# Shaping a minibinder for mouse eosinophil cationic protein 2

The target was eosinophil cationic protein 2 from Mus musculus.

Target sequence: LGQTPSQWFAIQHINNNANLQCNVEMQRINRFRRTCKGLNTFLHTSFANAVGVCGNPSGLCSDNISRNCHNSSSRVRITVCNITSRRRTPYTQCRYQPRRSLEYYTVACNPRTPQDSPMYPVVPVHLDGTF

Starting minibinder sequence: MSEIRIQARAIGRVLKDEKRKREELAEYVNEVNRTHTAAARRALGRAIRRIMTGAQLRRYEREAREIRENFDDLDQ

Here is the predicted structure of the unmutated complex.
């Protein structure tokens, strides 16, 4: 269960299920965290497509310091899961309201770690935002 | 959770109005992102202490702690 940064990115943000149900899909994330995550964005695209975005021109990330961010070339469907349950809710019982839209997205990309597939030398490790 | 993302955000907050200092530290941040090495991380740590004033460094430590404690805000 020792996830690499890119594996964790994929768990949190890559989900191409058209009928994505936040209350279901957040369970895996919250189980790893042992807490309810307050807000999470799922991109309805593939990991391979997100890796492809790492090949796009690099730019400044939202921290105004890092320069390893890359914008998608097209918009994708996304689902943002926003928590509606109370703060002390057990992590197995978190509830969410979905919001769906069509957005461009920005990923930060790093060289793979040794535990990552050698197929992708540079991989997404962080979703920096959508627009 | 990635320590470099915490540090970069804290630097950006503390040095919001200090363009020269931000740009100098950005070179160190981007070397960490490029290499993943312990040497790059140590160099960033030394640069932070060299470039920030005492007041900025105290604020940096507070900001980094706050960001670390609220890591959900990094991975939305």
């Amino acid at each position: 269960l020792g996830q690499t940064p890119s594996q964790w990115f994929a768990i949190q943000h890559i989900n191409n299920n058209a009928n994505l149900q936040c209350n279901v899909e957040m369970q895996r994330i919250n189980r790893f965290r042992r807490t309810c995550k307050g807000l999470n964005t799922f991109l309805h695209t593939s990991f391979a497509n997100a890796v492809g975005v790492c090949g796009n021109p690099s730019g400044l990330c939202s921290d105004n310091i890092s320069r390893n961010c890359h914008n998608s070339s097209s918009r994708v469907r996304i689902t943002v899961c926003n928590i509606t349950s109370r703060r002390r809710t057990p992590y197995t019982q978190c509830r969410y309201q979905p919001r769906r839209s069509l957005e461009y997205y920005t990923v930060a990309c790093n060289p793979r770690t040794p535990q990552d597939s050698p197929m992708y030398p540079v991989v997404p490790v962080h979703l920096d935002g959508t627009f | 959770m990635s320590e470099i993302r915490i540090q970069a955000r804290a630097i950006g907050r503390v040095l919001k109005d200090e363009k020269r200092k931000r740009e100098e530290l950005a070179e160190y941040v981007n070397e960490v992102n490029r290499t993943h090495t312990a040497a790059a991380r140590r160099a960033l740590g030394r640069a932070i202490r060299r470039i920030m004033t005492g007041a900025q460094l105290r604020r940096y430590e507070r900001e980094a702690r706050e960001i670390r404690e609220n890591f959900d805000d990094l991975d939305q």

All structures and effects on binding described here were predicted by computer, not measured in a laboratory.

## The binder's tail and the target's strands

The first candidate carried Q76->R and scored about level with the starting design. Both residues, at the tip of the binder's tail, lay against target L39 and hydrogen-bonded to target T41 through their backbone. A grip made by the main chain probably cared little about the added charge. The starting design remained the current lead.

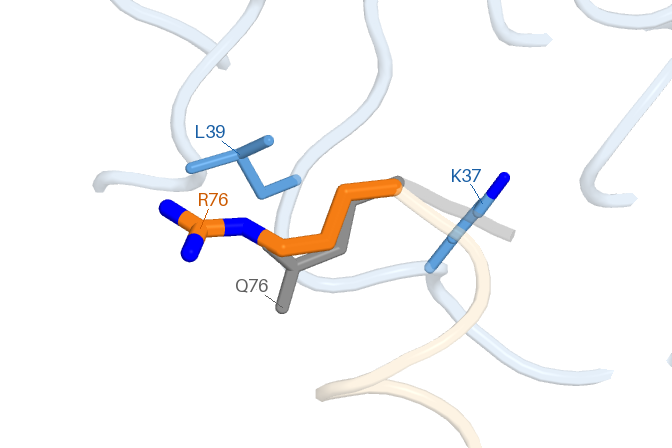
Q76->R beside target K37 and L39, with the old side chain gray, the new one orange and target residues blue. Throughout, dashed lines are the polar contacts of just the one model drawn; some don't hold up in repeat predictions, and the text doesn't count them.

With R5->M/Q76->W, computed binding went down. Methionine in helix 1 rested on target H126, as arginine had. Tryptophan, however, left target L39 and T41, leaning on H126 and making backbone hydrogen bonds to target Q12, H13 and K37. Losing the tail's anchor was a plausible cause, although the substitutions were not separated.

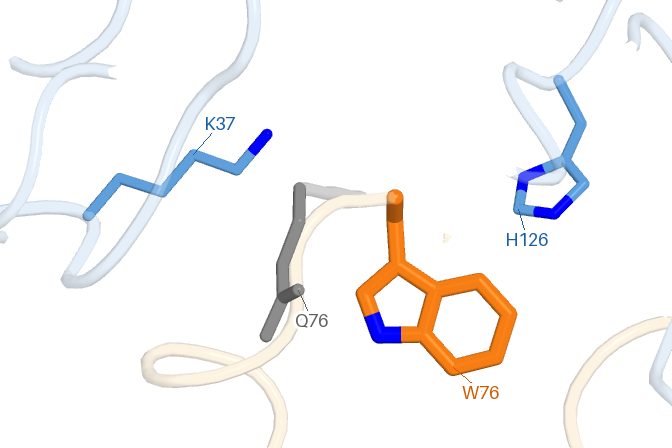
Q76->W near target K37 and H126, with the old binder laid onto the new pose.

G12->H/N30->Y/D72->E scored far below the current lead, and the binder could not be placed reliably. Previously, binder G12 had grazed target D63 and I65, binder N30 had hydrogen-bonded to the backbone of target I65 and R67, and binder D72 had formed a salt bridge with target R33. Each replacement was larger, so any could have spoiled a close fit.

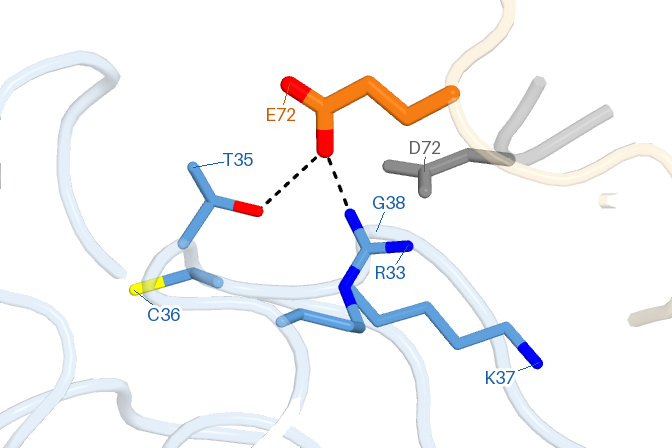
D72->E with target R33, T35, C36, K37 and G38.

R9->N/F71->Q/Q76->L lowered computed binding. Binder N9 moved against target D63, while binder L76 kept the backbone bonds to target T41 and traded L39 for target L127, D128 and G129. Glutamine at 71 lost the phenylalanine's contact with target R33. Binder A8, R22 and V29 also let go of target I65, which may have outweighed the new contacts.

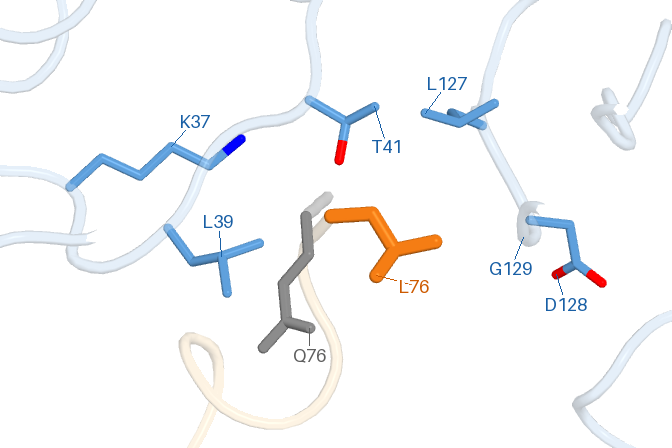
Q76->L among target K37, L39, T41, L127, D128 and G129.

## The helices around target I65 and H126

Computed binding fell steeply with A8->H/I11->F. In helix 1, alanine had sat against target D63 and I65, and isoleucine against I65. With rings at both positions, no dependable complex emerged, suggesting that the space around this hydrophobic loop residue could not take the combined bulk.

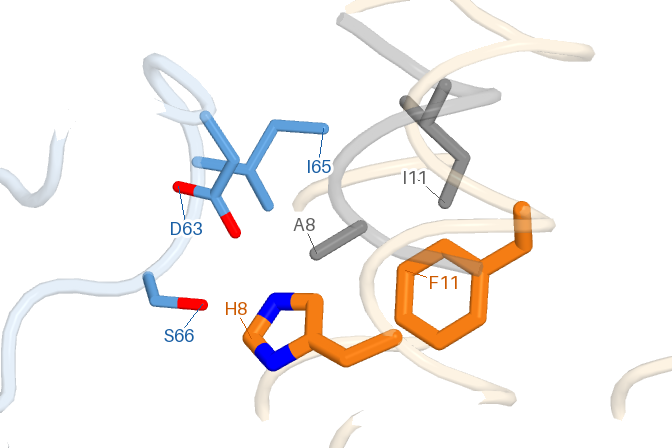
A8->H/I11->F facing target D63, I65 and S66.

R5->Q left computed binding essentially unchanged. Glutamine stayed against target H126 and added a hydrogen bond to it, while the tail lost one of its bonds to target T41. The positive charge at binder position 5 thus seemed dispensable.

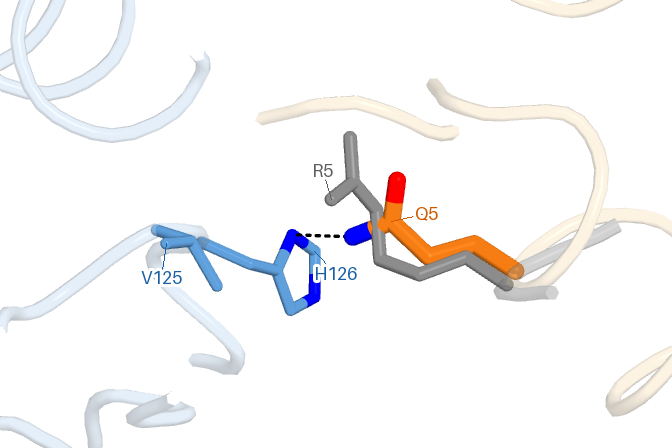
R5->Q next to target V125 and H126.

The candidate with N33->L scored below the current lead. This helix 2 position shifted from target N68 to S66, and binder I11 lost touch with target I65. Leucine offered no hydrogen-bonding group to the nearby serine and asparagine, probably making it a poor partner.

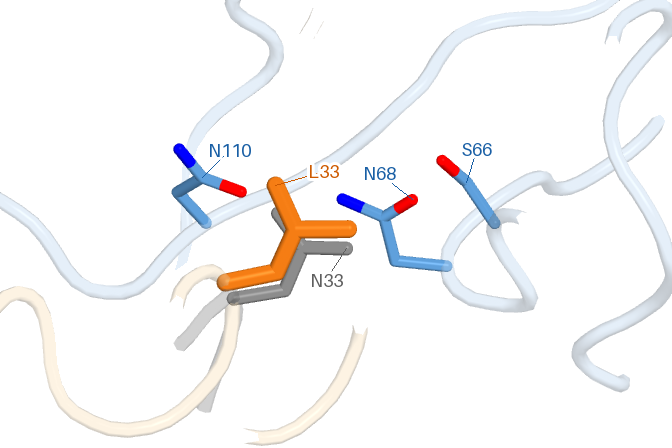
N33->L with target S66, N68 and N110.

A26->M alone sent computed binding far down. The helix 2 alanine had lain directly against target I65, and with methionine the binder's placement became uncertain. Although methionine was hydrophobic too, the site apparently had room for little more than a methyl group.

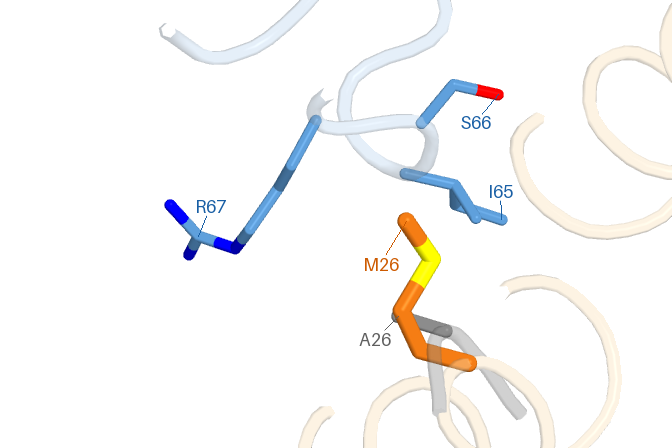
A26->M beside target I65, S66 and R67.

R5->F scored slightly below the current lead. Phenylalanine retained the arginine's contact with target H126. Elsewhere, binder R9 gained a salt bridge to target D128 and binder D72 reached target W8, while binder N33 left target N68. These mixed changes did not clearly explain the dip.

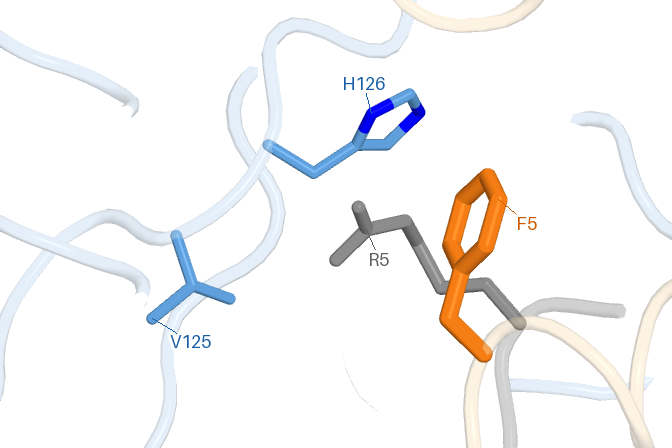
R5->F alongside target V125 and H126.

## Helix 2 and the tail

For R5->S/E27->W/Q76->F, computed binding dropped sharply, and no trustworthy arrangement was found. The old residues had supplied contact with target H126, a salt bridge to target R67 and the hold on target L39 and T41, respectively. Tryptophan could not replace that salt bridge, but blame could not be assigned to one substitution.

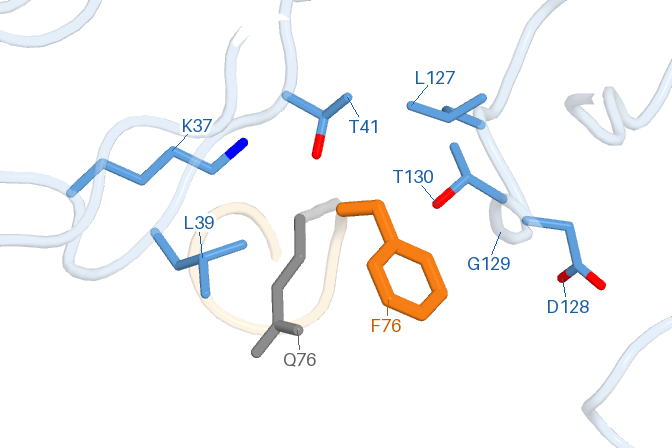
Q76->F near target K37, L39, T41 and L127 through T130.

N33->H/I67->A/Q76->R scored far above the current lead and replaced it. Histidine kept the asparagine's contact with target N68 while also pressing against target S66 and hydrogen-bonding to it. Binder position 67, in helix 4, made no lasting target contact before or after, and R76 preserved the tail's hold. Since Q76->R alone had been neutral, histidine's polar ring was the likeliest contributor, though an indirect effect of I67->A remained possible.

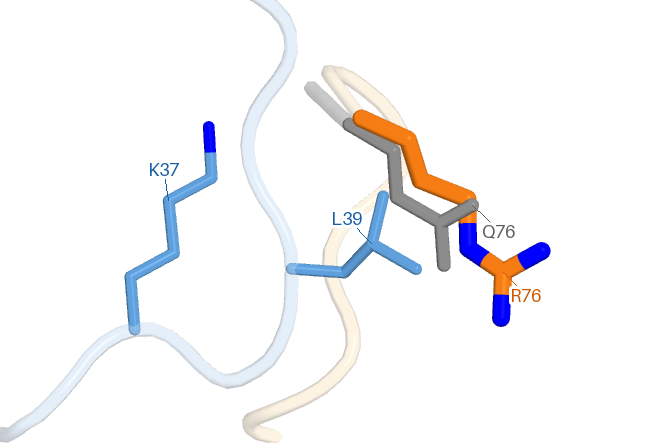
Q76->R with target K37 and L39.

## The binder's loops

Adding F71->P raised computed binding, and the proline was carried forward. Binder F71 no longer touched the target consistently in the current lead, and neither did proline. Its neighbour D72, however, gained contact with target K37 and a hydrogen bond to the backbone of target G38. Proline's restricted backbone may have steadied the loop in a useful shape.

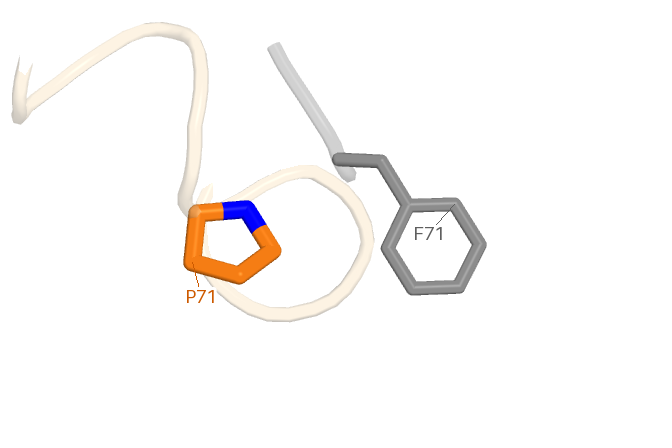
F71->P, with the old binder laid onto the new pose and no target residue close enough to draw.

R9->H/H36->G scored slightly above the current lead, and both substitutions were kept. Histidine at binder position 9 only brushed target D63, like the arginine before it, while glycine gave up the loop's contact with target N110. The contacts did not account for this small gain.

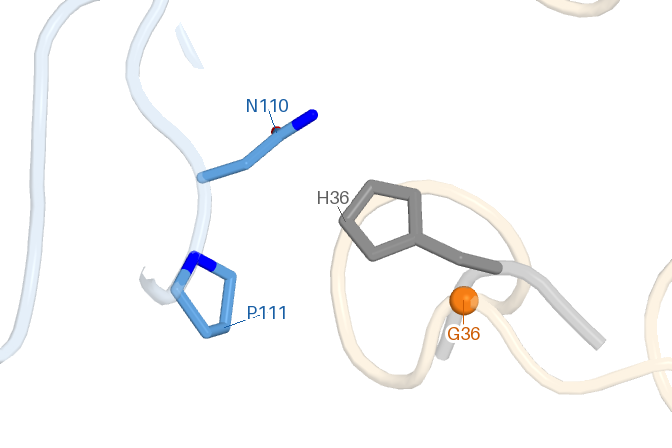
H36->G near target N110 and P111.

## The target loop from D63 to N68

With H33->F, computed binding went far down. Phenylalanine still lay against target S66 and N68 but could not make histidine's hydrogen bond to S66. Binder A8 also lost target D63, and binder A26 lost target I65. This single substitution suggested that the ring needed a polar atom to seat the helices well.

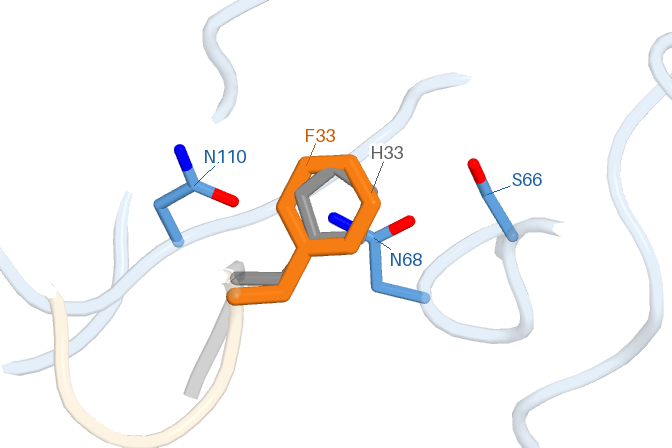
H33->F facing target S66, N68 and N110.

H9->N scored on a par with the current lead and was not retained. Either side chain merely skimmed target D63, consistent with a tolerant position at the rim. Binder A26 lost its contact with target I65 without evident cost.

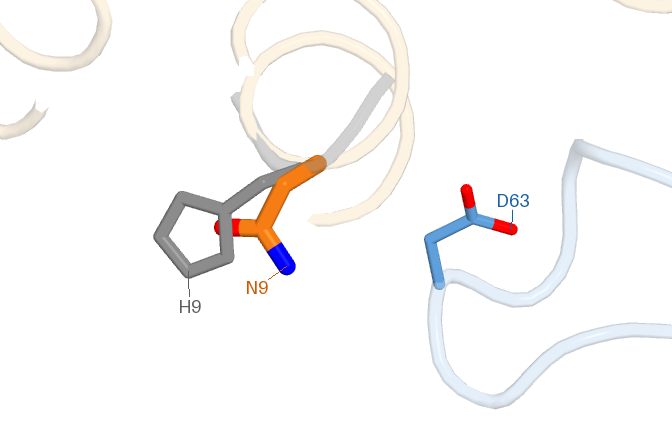
H9->N beside target D63.

The pair R5->Q/H33->F scored far below the current lead. Glutamine touched target H126 without the hydrogen bond that arginine now made there. Phenylalanine reached target N110 but again lacked the bond to target S66, and helix 1 lost contacts with target D63 and I65. Given the earlier single substitutions, H33->F probably drove the loss.

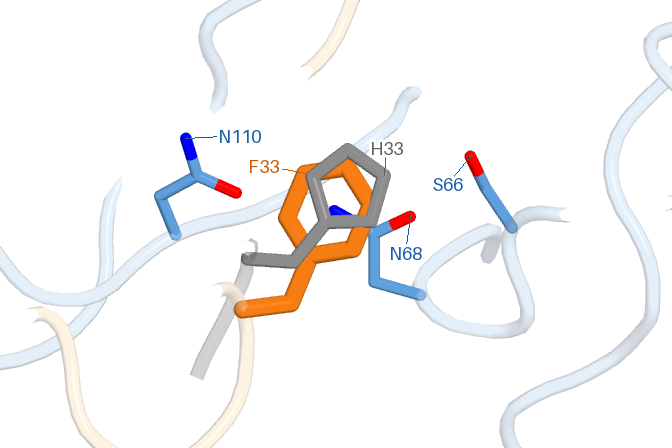
H33->F among target S66, N68 and N110.

I4->Y/H33->Q/L74->D brought computed binding down heavily. Binder position 4, previously without a stable contact, now hydrogen-bonded to target N68 and N110. Binder D74 made a backbone bond to target H126, which leucine had only grazed. Glutamine at 33 kept target N68 but abandoned S66 for bonds to target N110 and the C109 backbone, and binder N30 also slipped off target S66. The new hydrogen bonds apparently could not replace the hold on that loop, although no substitution was isolated.

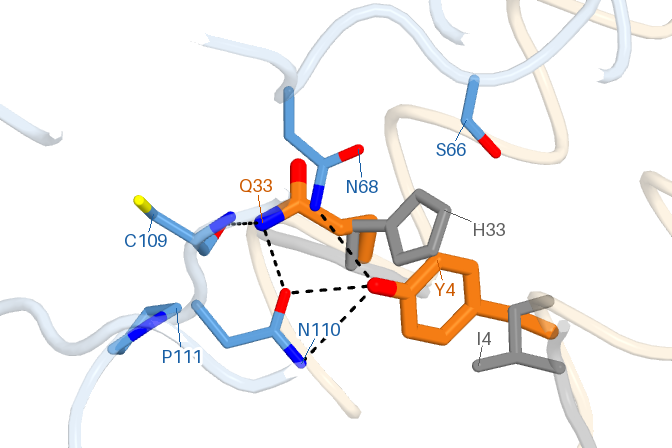
I4->Y/H33->Q with target S66, N68, C109, N110 and P111.

## The whole interface

The best design carried R9->H/N33->H/H36->G/I67->A/F71->P/Q76->R. It scored far above the starting design, and its interface was predicted with confidence.

Final sequence: MSEIRIQAHAIGRVLKDEKRKREELAEYVNEVHRTGTAAARRALGRAIRRIMTGAQLRRYEREAREARENPDDLDR

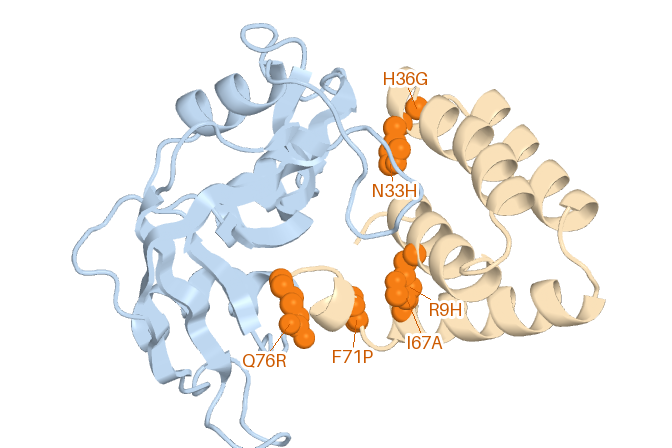
The final complex, with the target pale blue, the binder pale orange and side chains that differ from the start as orange spheres.

The predictions favored a close fit around target I65, built from binder A8, I11, R22, A26 and V29, with the amide of binder N30 bonding to the target loop's backbone. Position 26 did best small, and combinations that enlarged 8 and 11, or 12 and 30, fared very poorly. At binder position 33 they favored histidine, which both covered target S66 and hydrogen-bonded to it, and disfavored nonpolar leucine and phenylalanine.

In the tail, the favored arrangement had proline at 71, an aspartate at 72 paired with target R33, and binder D75 bonded to target Q12 and K37. Glutamine or arginine at 76 held target T41 through the backbone, whereas hydrophobic replacements appeared only in losing combinations. Against target H126, arginine or glutamine at binder position 5 served about equally. The main things to avoid, by these predictions, were extra bulk around target I65 and the loss of the polar contact with target S66.